# Nanobody substitutions against a Chromatiaceae STAS-domain protein

The target was a putative NTP-binding protein from Chromatiaceae that contains a STAS domain.

Target sequence: MTTDQPTPSADTLVYEGEMTIYSAAANFQRLKEVLDQRSPIHLDLSQVTEIDSAGLQLLLFAQSEADAHGLAFSIASVSETVDDMLNMLFLKRTFGVPTPAQPEAST

Starting nanobody, numbered sequentially like the target: QVQLVESGGGLVQPGGRLRLSCAASGFTFPINYMQWYRQSPGTERELVAAINMRRGIADYGDSVKGRFTISRDNAKTTVYLEMNSLKPEDTATYYCSALNVAGRYWGRGTQVTVSS

Folding the sequences together gives this model.
């Protein structure tokens, strides 16, 4: 299985580890910098190990701001943890998440 | 004050049709997604359909794909669920839900009964 992603650009946000209430301020600050550049928002969530409602709200905020400013928004890849949350809410297709980023499933 | 008001439920024969509506009002932040859930007594609430309010992209649960269509009218901040080829197993209370940056909100539900 190959990852069919473009070469990372300056406006690709890679989140790793927690997307939780404990990391919310740092996560928001990075997103704000991309929004301030009026650049497309491309998220790589493949290394996210934990996500809670604060993480979901960050994703919703990013989508809303991109939509309000006419900017492109995409989620290039997701970890199993993020994938499970998006599937539970029928948000995977509507966030534009492609087929699973990783072929292996964590057990 | 935030409100989600469902309407359009009722009694219908198998194979029939219904159109549900959910009107949203009082939201301070734009709504990202609206969803339809359903629940029969003694069962867990089942997500049936979801739509991105700005982009119009929809997704459906397997049990209703091809029979139900979710749509929206942003001028009225309203979503619809067009239900075709209704079966007795579609009998449930149908709930509208909205999801935005502030959280998730629920309507009071509308009853759909499919019975001969």
């Amino acid at each position: 299985m190959t990852t069919d992603q473009p070469t990372p650009s300056a406006d690709t946000l890679v989140y790793e580890g927690e997307m939780t209430i404990y990391s919310a301020a740092a996560n928001f600050q990075r997103l704000k910098e991309v929004l301030d550049q009026r650049s497309p928002i491309h998220l790589d969530l493949s290394q996210v190990t934990e996500i809670d409602s604060a993480g979901l709200q960050l994703l919703l905020f990013a989508q809303s701001e991109a939509d309000a400013h006419g900017l492109a928004f995409s989620i290039a890849s997701v970890s199993e943890t993020v994938d499970d949350m998006l599937n539970m809410l029928f948000l995977k297709r509507t966030f534009g998440v492609p087929t699973p980023a990783q072929p292996e499933a964590s057990t | 004050q935030v409100q989600l008001v469902e309407s359009g439920g009722g009694l219908v024969q198998p194979g029939g049709r219904l159109r549900l509506s959910c009107a949203a009002s009082g939201f301070t932040f734009p709504i990202n997604y609206m969803q339809w859930y359903r629940q029969s007594p003694g069962t867990e609430r089942e997500l049936v359909a979801a739509i991105n309010m700005r982009r119009g992209i929809a997704d459906y649960g397997d049990s209703v794909k091809g029979r139900f269509t979710i749509s929206r009218d942003n001028a009225k901040t309203t979503v619809y669920l067009e239900m075709n080829s209704l079966k007795p197993e579609d009998t449930a209370t149908y709930y509208c839900s909205a999801l935005n940056v502030a959280g998730r909100y629920w309507g009071r539900g509308t009853q759909v009964t499919v019975s001969s």

All structures and effects described here were predicted by computation, and none was measured in an experiment.

## CDR2 beside the target's F90 and R93

The first step was A58→T, at a CDR2 residue whose backbone hydrogen-bonded to the target's R93. When it was introduced into the starting design, predicted binding declined, and the substitution was dropped. The variant had no reliable bound pose. Threonine branches close to the backbone and may have disturbed the local geometry.

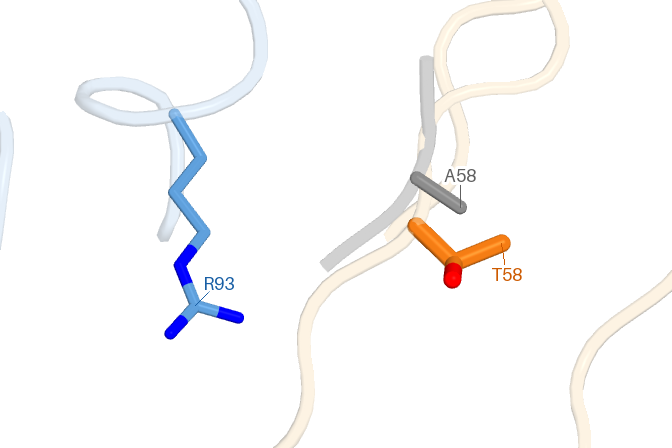
A58→T beside the target's R93, with the old side chain in gray, the new one in orange and target residues in blue. Only one of the repeated predictions is pictured each time, with dashes for its possible hydrogen bonds; some don't hold up in repeat predictions, and the text doesn't count them.

Next came A50→G, removing the methyl group that rested against F90 in a target loop. My guess from the prediction was that binding stayed about the same, so the starting design remained the current lead. Glycine only grazed F90, and the binder's Y33 lost packing against the target's L60 and T94. New polar contacts may have compensated, including a salt bridge from the binder's D59 to the target's R93.

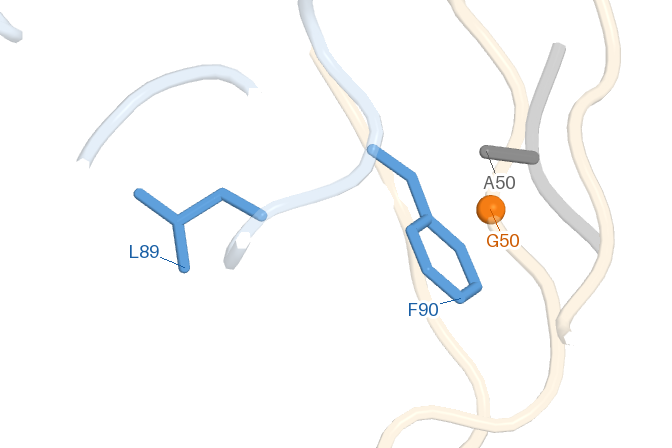
A50→G with the target's L89 and F90.

## CDR3 and the helical face around the target's L60

R104→G removed a CDR3 side chain that only brushed the target's L89. Relative to the current lead, modelled binding deteriorated, and arginine was kept. No dependable pose emerged. So faint a contact did not explain the loss, although glycine might have made the loop too flexible.

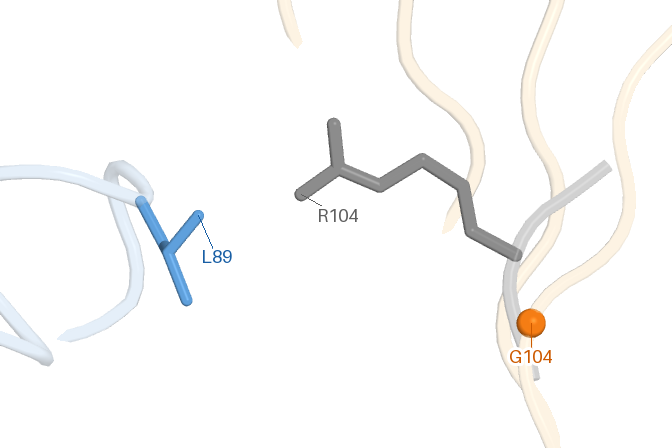
R104→G near the target's L89.

V101→P altered a CDR3 residue that lay against the target's F61 and made a backbone hydrogen bond to its Q57. The substitution was expected to strengthen the complex greatly, and the variant became the current lead. Proline gave up the Q57 bond but packed against both L60 and F61. The binder's N32 gained a hydrogen bond to the target's Q63, while Y33 and N52 gained bonds to the backbone of the target's T94. The ring probably stiffened CDR3 in a shape suited to this hydrophobic patch.

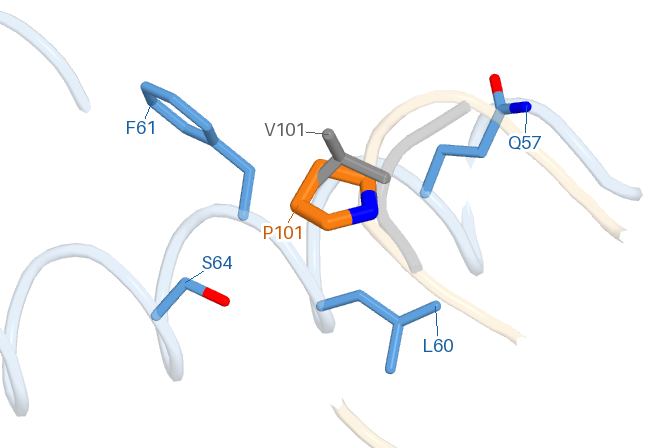
V101→P with the target's Q57, L60, F61 and S64.

N100→S shortened the neighboring residue, which had only a faint contact with the target's L60. This substitution was expected to lower affinity and was not kept. Serine skimmed the target's S53, A54 and Q57. The binder's N32 lost its hydrogen bonds to the target's L60 and Q63, and Y33 traded its Q63 bond for bonds to the L89 and F90 backbone. Asparagine may therefore have helped position the loops while contributing little direct contact.

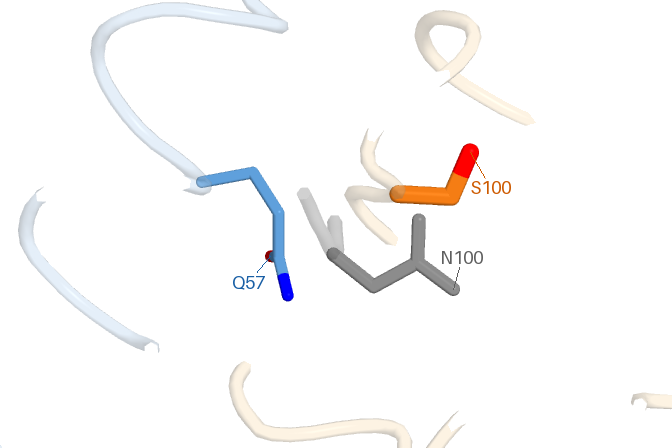
N100→S near the target's Q57, with the old binder laid onto the new pose.

P101→L + R104→K replaced the proline on the target's L60 and F61 and the arginine at the edge of its L89. When the pair was introduced, predicted binding fell steeply, and the current lead stood. Leucine merely grazed the target's Q57, lysine found no lasting partner, and the binder's N32 lost its bonds to L60 and Q63. Losing the proline's packing was a plausible cause, but the two effects were not separated.

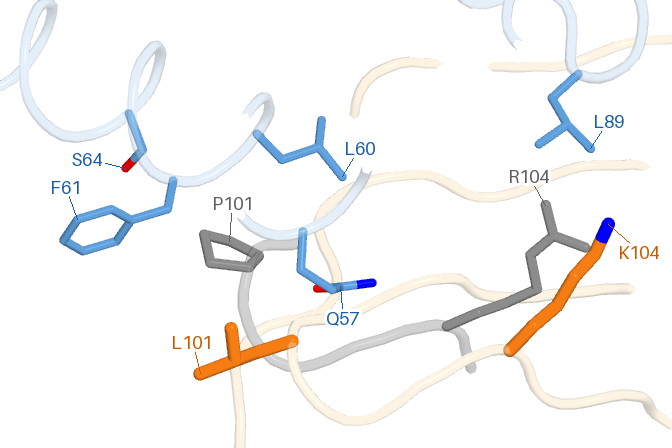
P101→L + R104→K with the target's Q57, L60, F61, S64 and L89.

## CDR1 and CDR2 along the target's Q63 and D67

N32→I + N100→S changed two residues near the target's L60. In CDR1, N32 had packed against it and hydrogen-bonded to its backbone, Q63 and S64, whereas N100 had hardly reached it. My reading of the prediction was that binding weakened greatly, and the pair was discarded. Isoleucine lay against L60 and S64 without those bonds, and serine stayed peripheral. Since N100→S alone had cost less, losing the amide at position 32 probably added to the damage.

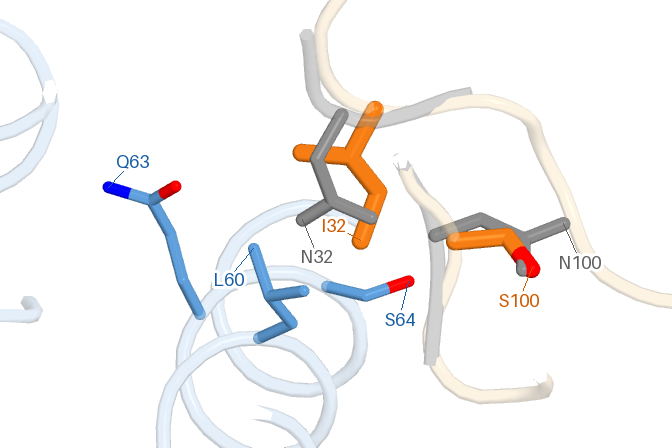
N32→I + N100→S with the target's L60, Q63 and S64.

R55→L + N100→S paired the same serine with a CDR2 substitution, at an arginine then only lightly touching the target's D67. Computed binding deteriorated relative to the current lead, which was retained. Leucine packed against the target's Q63 and D67, but the binder's N32 lost its bonds to L60, Q63 and S64. The rearrangement resembled that seen with N100→S alone, so leucine's own effect remained uncertain.

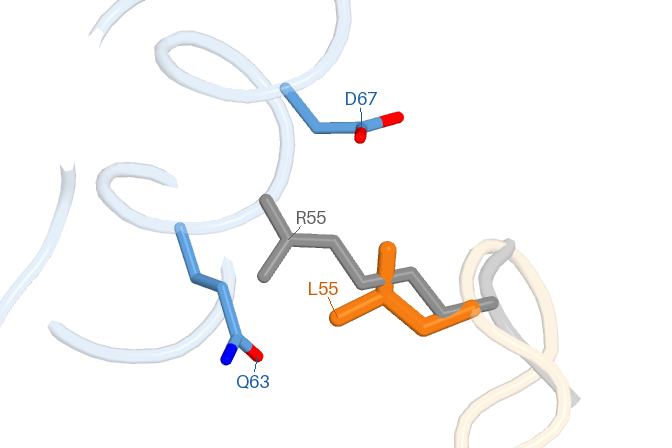
R55→L beside the target's Q63 and D67, with the old binder laid onto the new pose.

R54→E + R104→Y removed a CDR2 arginine that packed and formed a salt bridge with the target's D67, along with the arginine near its L89. Together they were expected to weaken the complex severely, and neither was kept. The binder could not be placed with confidence. Glutamate would put a negative charge beside D67, making repulsion a reasonable suspect, though the tyrosine could also have contributed.

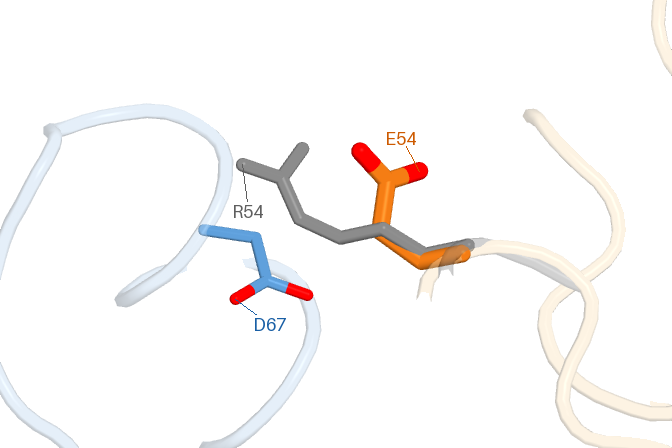
R54→E beside the target's D67, with the variant laid onto the earlier design's pose.

## The hydrophobic patch around the target's L89 and L91

Y33→W + R54→M again changed the partner of the target's D67, and also a well-connected CDR1 tyrosine. Y33 had contacted the target's L60, Q63, L91, T94 and F95, with hydrogen bonds to Q63 and the T94 backbone. The pair was expected to lower affinity sharply and was set aside. No trustworthy pose was found. Tryptophan may have been too bulky, and methionine could not form the salt bridge, but neither was tested alone.

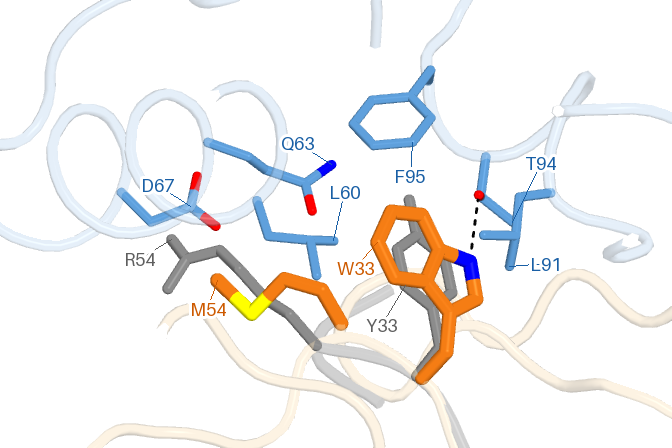
Y33→W + R54→M with the target's L60, Q63, D67, L91, T94 and F95.

Q35→V + G103→A altered a CDR1 glutamine hydrogen-bonded to the backbone of the target's L89 and a CDR3 glycine that skimmed its Q57. When both were introduced, predicted binding declined heavily, leaving the current lead in place. The bound arrangement was unresolved. Valine could not supply the glutamine's hydrogen bond, and alanine might have restricted a turn in CDR3; either could have mattered.

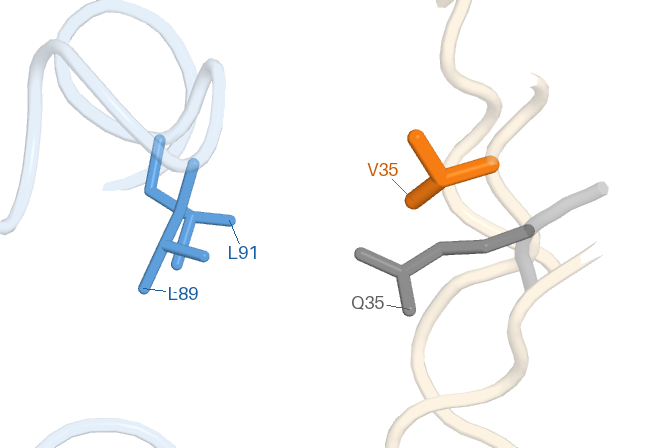
Q35→V with the target's L89 and L91.

N32→L + P101→V replaced the asparagine bonded to the target's L60, Q63 and S64 and the proline resting on L60 and F61. My guess, going by the prediction, was much weaker binding, and the pair was dropped. Leucine packed against L60 and F61, while valine touched F61 and recovered the backbone bond to the target's Q57. The binder's Y33 lost its hold on Q63. Hydrophobic contact apparently could not make up for the amide and ring together.

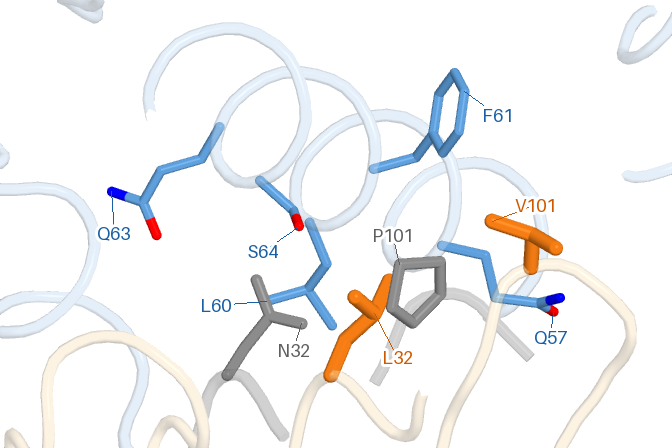
N32→L + P101→V with the target's Q57, L60, F61, Q63 and S64.

Y33→D + R104→Q exchanged the tyrosine spanning the target's L60, Q63, L91, T94 and F95, and the arginine that brushed L89. Relative to the current lead, predicted binding improved, and both were carried forward. Aspartate packed only against L91, and glutamine had no persistent contact. The binder's N52 now bonded to the target's T94 side chain instead of its backbone, R55 bonded to that backbone, and D59 reached the target's F90. N32 lost its S64 bond. A smaller residue at position 33 may have let CDR2 settle differently, but the contacts did not clearly explain the gain, and neither substitution could be credited alone.

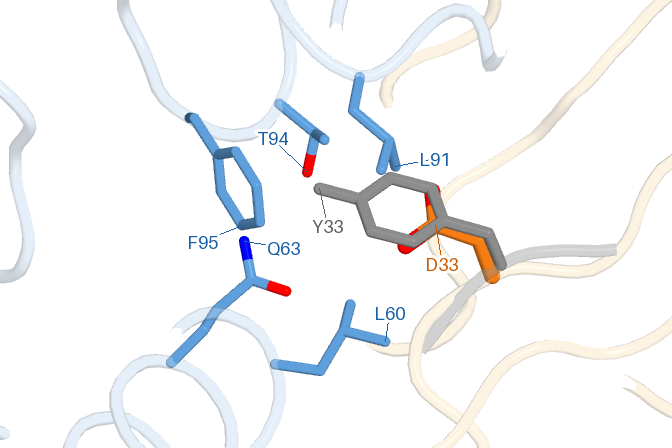
Y33→D with the target's L60, Q63, L91, T94 and F95.

L99→F enlarged a CDR3 residue that sat against the target's L91. It was expected to weaken the complex greatly, so leucine stayed. Phenylalanine contacted the target's L56, L60 and L89 instead, and the binder's R55 lost its bond to the T94 backbone. The ring reached more hydrophobic residues, but its bulk probably disturbed the surrounding fit.

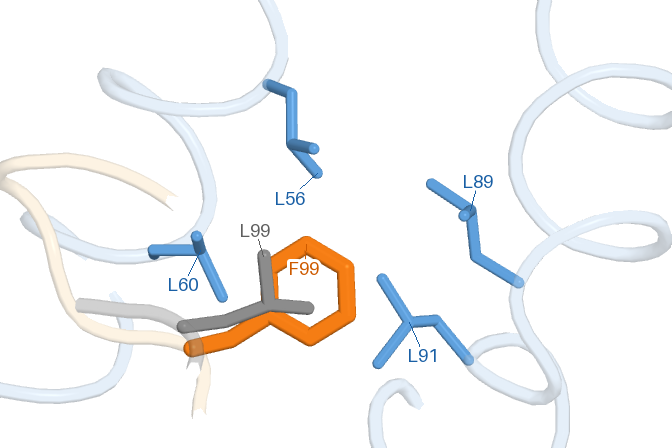
L99→F with the target's L56, L60, L89 and L91.

## Across the face from the target's F61 to R93

N32→Y + P101→F put aromatic rings in place of the asparagine bonded to the target's L60 and Q63 and the proline on L60 and F61. The pair was expected to lower affinity substantially and was not retained. Tyrosine lay against L60, F61 and S64, and phenylalanine against F61. Farther away, the binder's D33, Q35 and N52 lost contacts with the target's L91, L89 and T94, respectively. The rings may have propped the binder away from that side of the site.

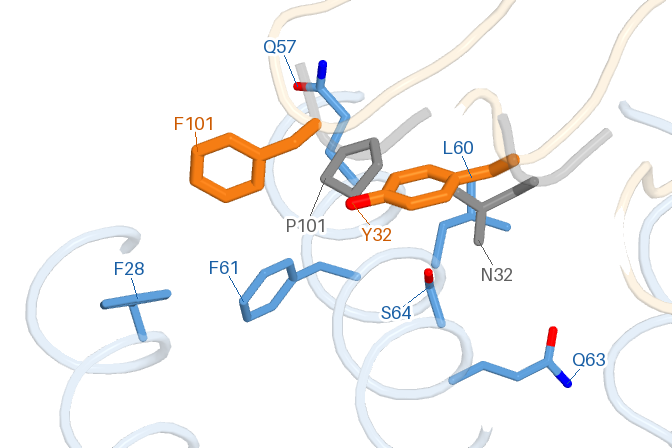
N32→Y + P101→F with the target's F28, Q57, L60, F61, Q63 and S64.

A50→S + R54→K changed the alanine against the target's F90 and the arginine that now packed on D67 and bonded to its backbone. When they were introduced, predicted binding improved, and the variant became the current lead. Serine kept the F90 contact, and lysine stayed against D67 without the backbone bond. The binder's D59 gained a salt bridge to the target's R93, while R55 lost its T94 bond. The bridge may have helped, although it had also appeared in variants that did not improve, and the substitutions' shares were unknown.

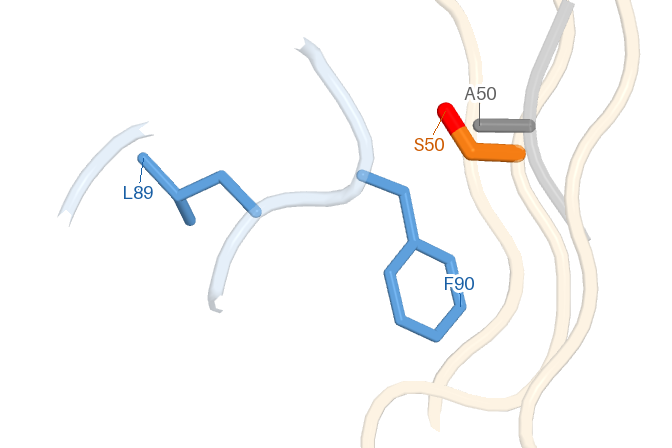
A50→S with the target's L89 and F90.

D33→F + D59→W replaced two aspartates, the first against the target's L91 and the second on F90 and paired with R93. I took the prediction to mean much weaker binding, and both aspartates were kept. No credible pose was obtained. Tryptophan could not preserve the salt bridge, and either ring might have crowded the interface.

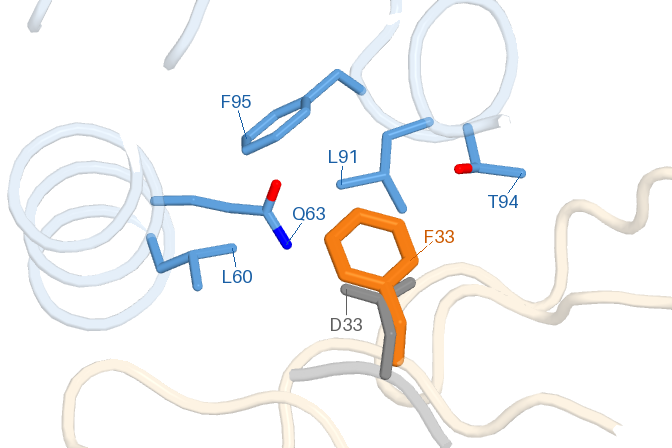
D33→F with the target's L60, Q63, L91, T94 and F95.

P101→V restored the original residue where proline was resting on the target's F61. Relative to the current lead, modelled binding deteriorated sharply, and proline was retained. Valine packed against L60 and F61 and regained the backbone bond to the target's Q57, while the binder's D59 lost its R93 salt bridge. Because valine fared worse despite richer local contacts, proline's advantage probably lay in controlling loop shape.

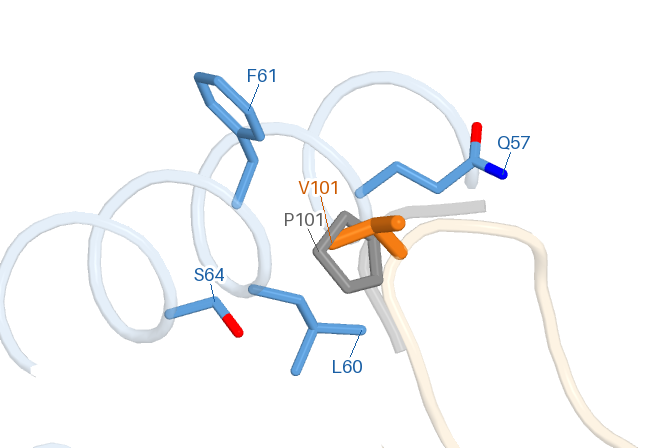
P101→V with the target's Q57, L60, F61 and S64.

## What the predictions favored at this site

The best design carried Y33→D + A50→S + R54→K + V101→P + R104→Q. It had a confidently modelled interface and was predicted to bind far better than the start.

Final sequence: QVQLVESGGGLVQPGGRLRLSCAASGFTFPINDMQWYRQSPGTERELVASINMKRGIADYGDSVKGRFTISRDNAKTTVYLEMNSLKPEDTATYYCSALNPAGQYWGRGTQVTVSS

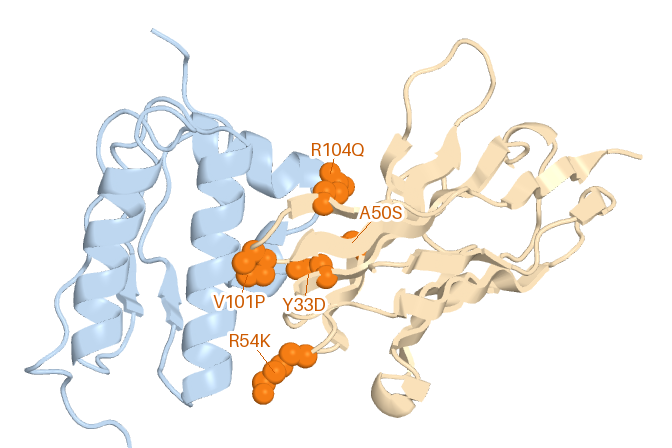
The whole final complex, with the target in pale blue, the binder in pale orange and side chains that differ from the start as orange spheres.

On the target's helical face, the predictions favored a rigid proline at binder position 101 against F61, the best-supported choice because it was tested alone in both directions. They also favored asparagine at 32 bonding to the target's L60 and Q63, asparagine at 100, and the binder's A102 backbone bonding to the target's Q57.

Around the target's L89, F90 and L91, modest side chains were preferred: leucine at binder position 99, a small residue at 50, and Q35 bonding to the L89 backbone. The framework's L47 also packed here but was never varied. Aspartate at 33 and glutamine at 104 were supported only as a pair.

At the edges, the favored design matched charges, with the binder's K54 and R55 beside the target's D67, and its D59 against the target's R93. The binder's A58 held R93 through its backbone, while N52 and I57 lay against the target's T94.

The predictions argued against phenylalanine at binder position 99, threonine at 58, serine at 100, glycine at 104 and giving up proline at 101. Evidence from paired substitutions also cautioned against hydrophobic residues at 32 or 35, an acid at 54, and new aromatic bulk at 33 or 59. Extra contacts alone were a poor guide to predicted binding.